Side-chain changes in a helical minibinder against a Bacillus cereus Y domain protein

The starting design was an 80-residue minibinder that laid its second and third helices against a largely β-stranded surface of the two component regulator three Y domain-containing protein from Bacillus cereus. All structures and binding outcomes here came from evaluating computer models, and none was measured.

Target sequence: MSVYAKDADSKAQQESMKTNIFQVKTSEKVTSVDITRDIETPKVGQGITFTGKAEGSSQPVYQFWVKEDGKWRMAQDYSKTNVFKYTLNKNGEYNVSVYAKDADSKAQQESMKVQVLTIR

Starting binder: NRRLRRALRRFQRFVRRLRRGEPNLEQVEAMRNDVPDVLAELDQLGGPYARLFRQTLAIAGILQEAVNRLRRERRRRNGQ

Structure prediction before any mutation:
């Protein structure tokens, strides 16, 4: 079955589809997300800026989680902001994760990445 | 990798219990908390584990939806 209509028939179908789909928009999907940080070897008390970068959507939203004392906590809920700032208060191993999805997605997430870092 | 496949089976069994309404909010939150470490390991192992990663990510979504639903239900009971 053709995904795209022929030229003559497509004008009539296009007008009908516009009328029928004004209230529903096809969403893109995030296919991958990366996470980076501005300080490679952070120290206690330093603020670290984490940056998410999603692919596959023109309108990605980002959610950040941190693992503290063996437990994951949502630190920043879904927003267009791809930047998360976090200050580490103790030496040790930390995990920061980013989840991403298209802003119109009904899913809880479409991709994720975890970054592990050690504070000395 | 047997350990990671065993972890995925544990998550899948929990999802079946969840569909029967058996776990409470605290139990679902605990299971959800276990998933990101497994995802991180699967991601590090790369291409051969991409399918397991996607399956595990889908489970994380199911567990998060359940957490959100159970939290809303608790708030309603508390007079919200």
């Amino acid at each position: 079955m053709s995904v795209y209509a022929k030229d003559a028939d497509s004008k009539a179908q296009q007008e009908s589809m516009k009328t029928n789909i004004f209230q529903v928009k096809t969403s893109e999907k995030v296919t991958s997300v990366d996470i980076t940080r501005d300080i490679e070897t952070p120290k206690v008390g330093q603020g670290i800026t984490f940056t998410g970068k999603a692919e596959g959507s023109s309108q990605p939203v980002y959610q950040f989680w941190v693992k503290e004392d063996g437990k994951w906590r949502m630190a920043q809920d879904y927003s267009k902001t791809n930047v998360f700032k976090y200050t580490l208060n103790k030496n040790g191993e930390y995990n920061v994760s980013v989840y991403a999805k298209d802003a119109d997605s009904k899913a809880q997430q479409e991709s994720m990445k975890v970054q592990v870092l050690t504070i000395r | 990798n047997r350990r990671l496949r065993r972890a995925l089976r544990r998550f899948q069994r929990f999802v079946r219990r969840l569909r029967r309404g058996e776990p409470n909010l605290e139990q679902v939150e605990a299971m959800r908390n276990d998933v990101p470490d497994v995802l991180a390991e699967l991601d590090q192992l790369g291409g051969p584990y991409a399918r397991l990663f996607r399956q595990t990510l889908a489970i994380a979504g199911i567990l998060q939806e359940a957490v959100n639903r159970l939290r809303r239900e608790r708030r309603r009971r508390n007079g919200q």

Helix 2 ran from the target's G70, K71 and W72 across to M112, K113 and V114, with salt bridges from binder D37 to target K67 and from binder D43 to target K113. Helix 3 covered target M112 and the loop residues Q108 and Q109. Each variant was made from the baseline, the best design up to that point. Changed residues always belong to the binder.

1. L39M/L57V/A60V. L39 lay against target M112, L57 touched target Q109 and M112 and made a backbone hydrogen bond to Q109, and A60 grazed Q109. The variant's predicted affinity came out far behind the baseline's. It could not be placed reliably on the target, so no one change could be blamed.

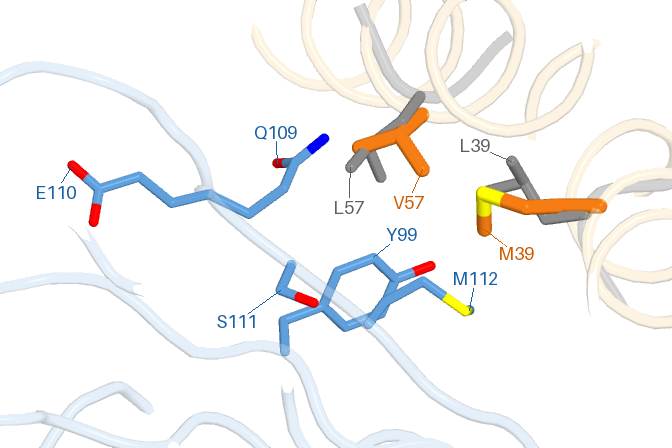
L57V and L39M near target Y99 and Q109 to M112, with old side chains gray, new ones orange and target residues blue. Dashes in these pictures mark polar contacts in a single prediction; the description keeps to bonds found in a majority of the models.

2. R32H/L57I/E65A. R32 brushed target W65 and Y99, L57 sat on target Q109 and M112, and E65 leaned on target Q108. Of the two designs, the baseline was the better predicted binder. H32 settled on W65 and I57 added target S111, but the backbone bond to Q109 disappeared and A65 hardly reached Q108. Those losses around the loop may have outweighed the gains.

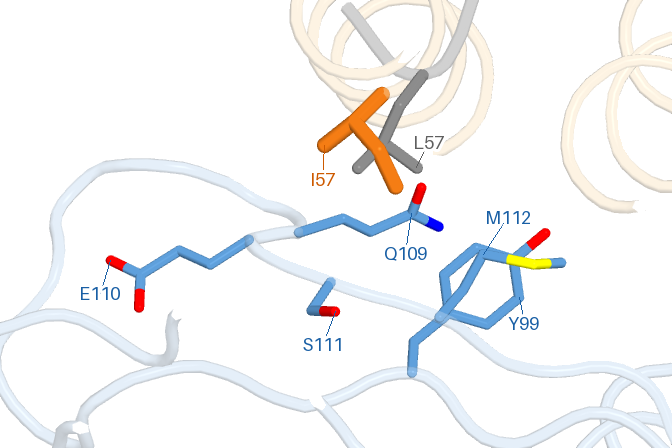
L57I beside target Y99 and Q109 to M112.

3. L57F. This changed only the leucine contacting target Q109 and M112. The variant was predicted to be a much weaker binder. The ring spread over target Y99, Q109, E110, S111 and M112, but the backbone bond to Q109 was gone. Broader contact perhaps came at the cost of seating the helix well.

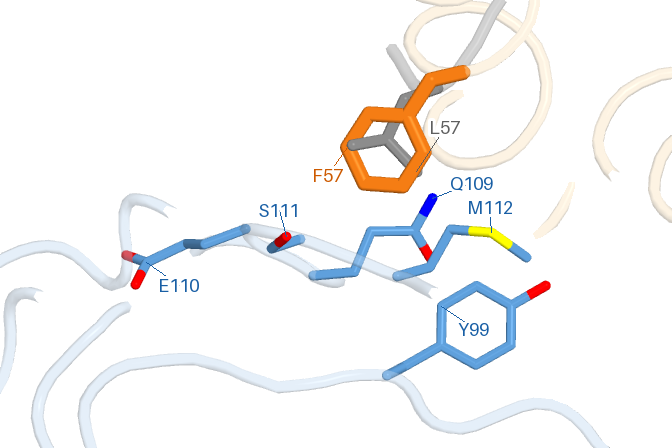
L57F beside target Y99 and Q109 to M112.

4. N33Q. N33 hydrogen-bonded to the backbone of target G70 and W72 and rested on K71. The change improved modelled binding, and the variant became the baseline. Q33 gave up the G70 bond, kept the W72 bond and K71 contact, and now also lay against W72. The extra methylene probably let the amide reach the strand while the side chain rested on the tryptophan.

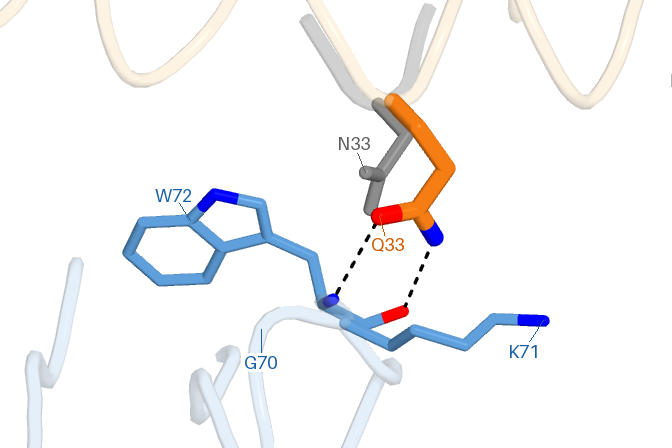
N33Q beside target G70, K71 and W72.

5. L57F, now alongside Q33. In this baseline L57 touched target Y99, Q109 and S111 and still made its backbone bond to Q109. Predicted binding strength fell. F57 kept that bond and added target E110 and M112, while binder R32 and N68 gained hydrogen bonds to target Y99 and Q108, respectively. The contacts did not explain the decline.

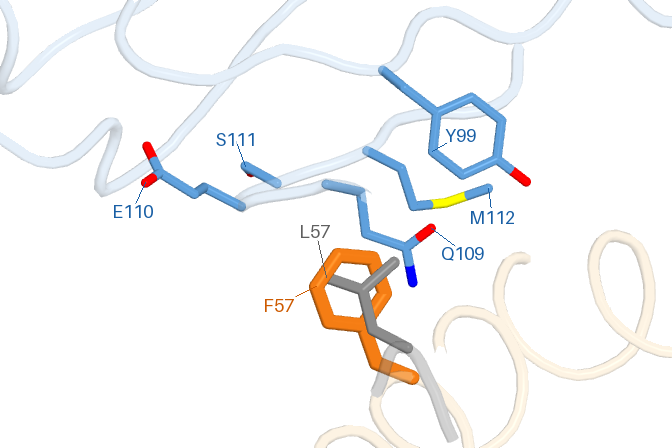
L57F, in the Q33 binder, beside target Y99 and Q109 to M112.

6. G61T. G61 only skimmed target Q108 and Q109. The variant was computed to bind far more loosely. T61 pressed on Q108 and hydrogen-bonded to Q109, but binder L57 lost both its Y99 contact and its backbone bond to Q109, and binder Q33 left target K71. A branched side chain where the helix passed so close to the loop likely pushed the binder out of position.

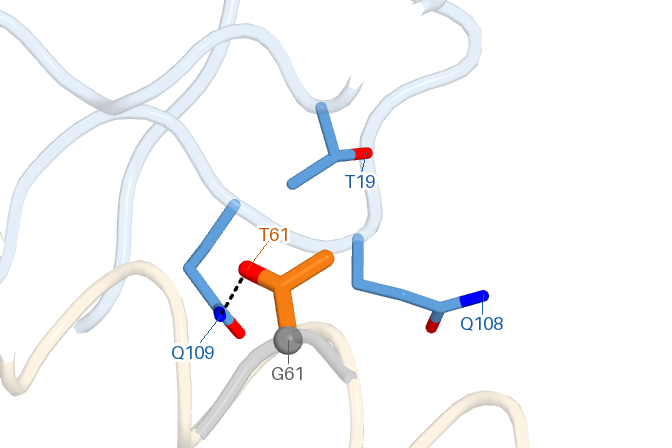
G61T near target T19, Q108 and Q109, with the old binder laid onto the new pose.

7. P36L/L57F/A60S. P36 rested on target W72, L57 on target Y99, Q109 and S111, and A60 just reached Q109. The variant came out ahead in predicted affinity, and all three changes were carried forward. L36 spanned target W65 and W72, F57 covered Y99 and Q109 to M112 with the backbone bond intact, and S60 hydrogen-bonded to Q109. Binder Q33 left target K71, but binder A40 gained W72, and binder D43 gained M112 and a bond to the target's V114 backbone. Leucine suits aromatic surfaces and helices, and serine can bond across a narrow gap. Since L57F alone had fared worse, one or both partners probably supplied the gain or helped accommodate the ring.

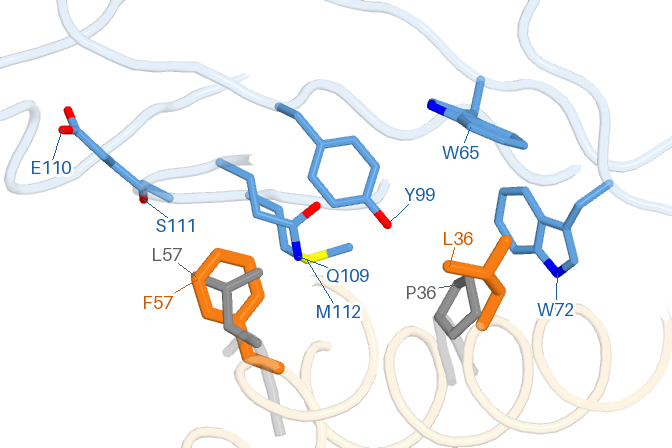
L57F and P36L with target W65, W72, Y99 and Q109 to M112.

8. F57Y. F57 lay across target Y99 and the stretch from Q109 to M112. The baseline was by far the better binder in the prediction. No dependable arrangement of the complex emerged for the variant. The added hydroxyl may have found neither room nor a bonding partner.

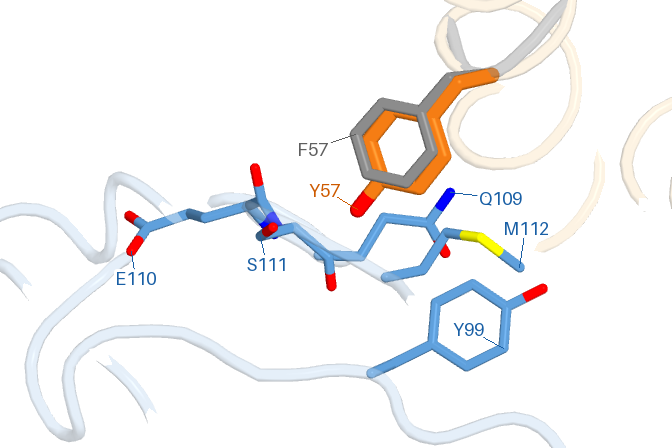
F57Y near target Y99 and Q109 to M112, with the variant laid onto the earlier design's pose.

9. L39Y. L39 made a hydrophobic contact with target M112. The variant was expected to be much the weaker binder. Y39 kept M112 and both touched and hydrogen-bonded to target Y99, so the contacts alone offered no explanation. Possibly the ring crowded a patch already occupied by binder F57.

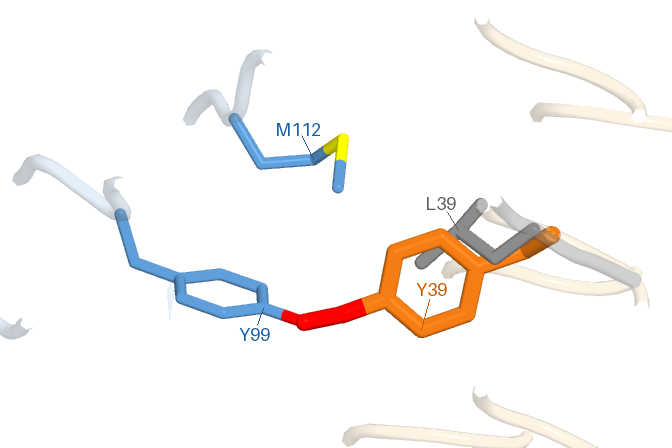
L39Y beside target Y99 and M112.

10. Q64E. Q64 had only glancing contact with target W65 and Q108. The change did essentially nothing to predicted binding, and the baseline stayed. E64 was just as peripheral, which probably left the new charge in solvent.

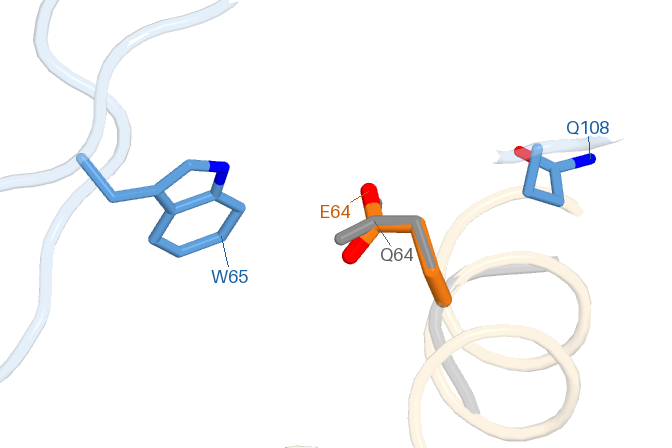
Q64E near target W65 and Q108.

11. Q44E/F57M/N68Q. Q44 hydrogen-bonded to the target's V114 backbone and touched V116, F57 covered target Y99 and Q109 to M112, and N68 hydrogen-bonded to target Q108. Modelled binding strength dropped sharply. E44 kept V116 but lost the backbone bond, plausibly because a carboxylate cannot donate one. M57 gave up Y99 and E110, although binder L39 picked up Y99, and Q68 lost the Q108 bond. Any of these losses could have contributed.

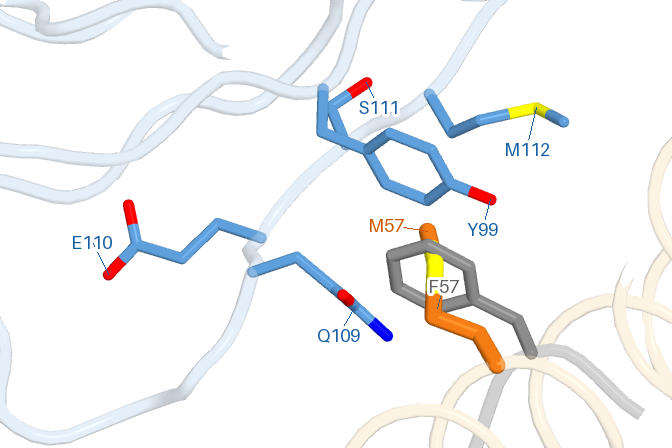
F57M beside target Y99 and Q109 to M112.

12. R32P/D43L/Q44M. R32 rested on target W65, D43 lay along target M112 to V114, and both D43 and Q44 bonded to the V114 backbone. The variant was predicted to hold the target far more loosely. Modelling gave no trustworthy complex. Proline may have distorted helix 2, and neither leucine nor methionine could replace the polar groups at the strand.

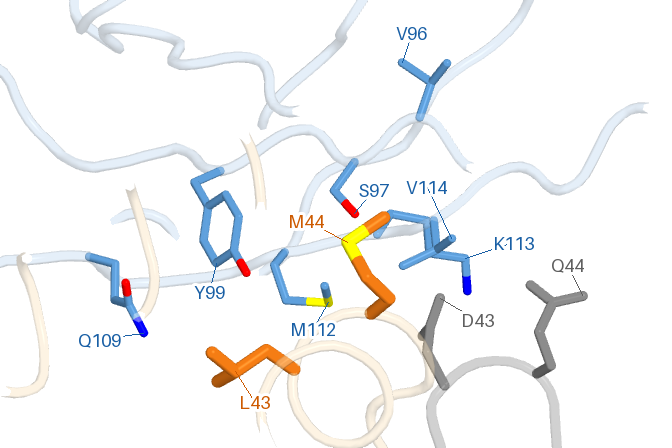
D43L and Q44M near target V96, S97, Y99, Q109 and M112 to V114, with the variant laid onto the earlier design's pose.

13. R32Q/L39G/F53Y. R32 contacted target W65, while L39 and F53 shared target M112. Predicted affinity came out about even, and the baseline was kept. Q32 only brushed W65 and G39 made no lasting contact, while Y53 stayed on M112 and added a hydrogen bond to its backbone. That bond may have offset the losses, or the lost contacts may have mattered little.

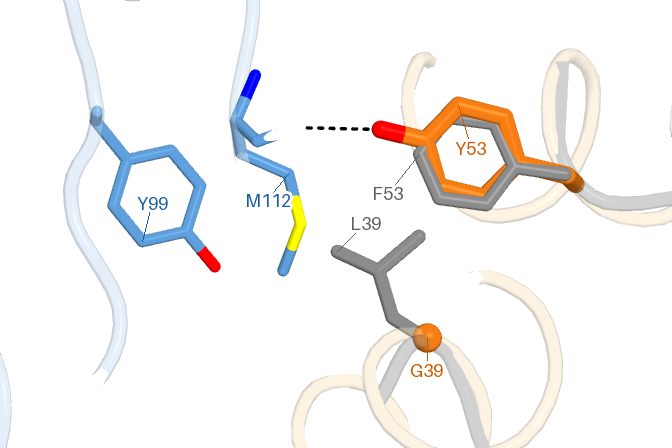
F53Y and L39G near target Y99 and M112.

14. Q33W. Q33 lay against target W72 and hydrogen-bonded to its backbone. Of the pair, the baseline was computed to bind better. W33 touched both target W65 and W72 but made no backbone bond, and binder D43 slipped off target M112. Aromatic contact apparently did not make up for the amide.

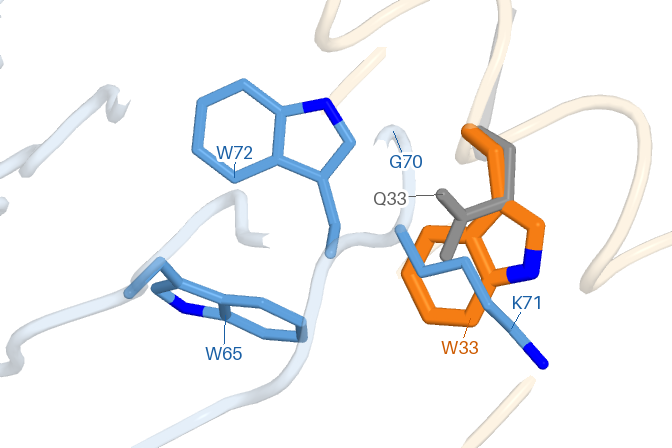
Q33W beside target W65, G70, K71 and W72.

15. Q33L. The same glutamine, bonded to the target's W72 backbone, gave way to an aliphatic residue of similar size. The variant was the weaker binder by prediction. L33 merely grazed target W65 and W72, although binder L39 gained target Y99. The missing hydrogen bond was again the likely cost.

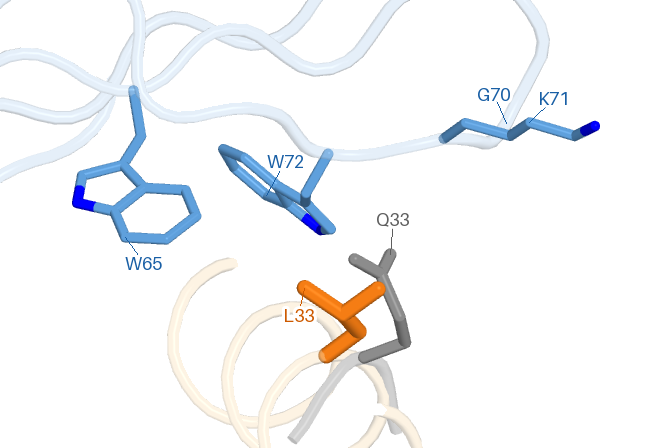
Q33L beside target W65, G70, K71 and W72.

16. Q33E/D43W/F57R. Q33 and D43 bonded to the target backbone at W72 and V114, respectively, and F57 covered target Y99 and Q109 to M112. The changes greatly reduced predicted binding. The variant found no convincing position on the target. Losing a hydrogen-bond donor at 33, adding bulk at 43 and burying a charge at 57 were all plausible causes.

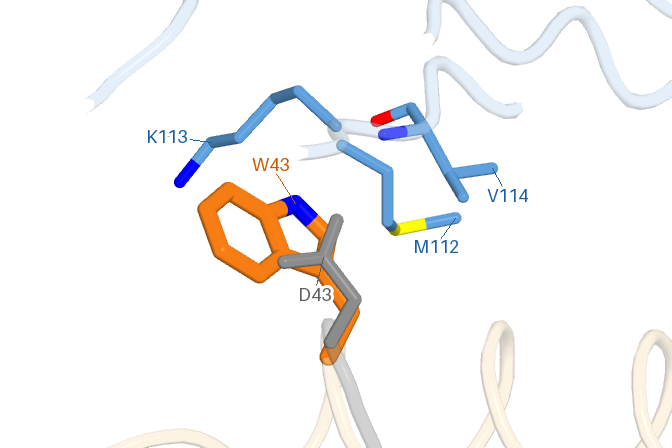
D43W near target M112, K113 and V114, with the variant laid onto the earlier design's pose.

The best design was variant 7, carrying N33Q/P36L/L57F/A60S relative to the start. It was predicted to bind far better than the starting design, and its interface was modelled with confidence.

Final binder: NRRLRRALRRFQRFVRRLRRGEPNLEQVEAMRQDVLDVLAELDQLGGPYARLFRQTFAISGILQEAVNRLRRERRRRNGQ

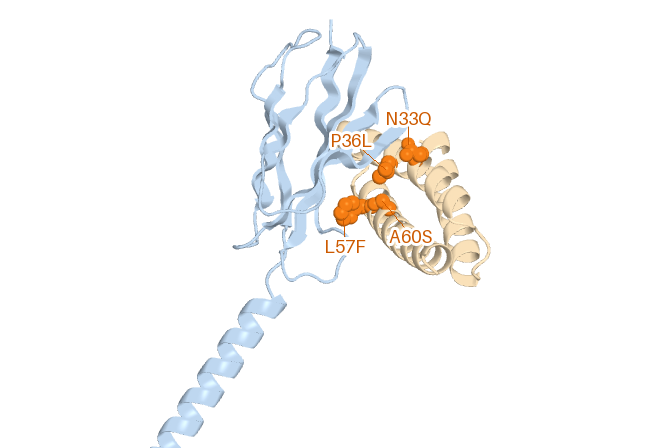
The final complex, with the target pale blue, the binder pale orange and side chains that differ from the start as orange spheres.

For this target, the predictions favored a helix 2 with polar anchors on the target backbone. Glutamine at binder position 33, bonded to target W72, was the best-supported choice, beating asparagine, tryptophan and leucine. D43 and Q44 held target V114, though they were only replaced in combinations. Between these anchors, L36 lay over the target's two tryptophans and D37 paired with target K67.

On helix 3, the favored arrangement had F53 and F57 on the target's M112 patch, with S60 and N68 bonding to target Q109 and Q108. F57 was part of an improvement only in the company of L36 and S60. Binder position 64 tolerated a negative charge. The predictions argued against tyrosine at 39 or 57, threonine in place of G61, and hydrophobic replacements for Q33. Extra contacts often accompanied weaker predicted binding, so they were a poor guide on their own, especially when a backbone hydrogen bond was lost.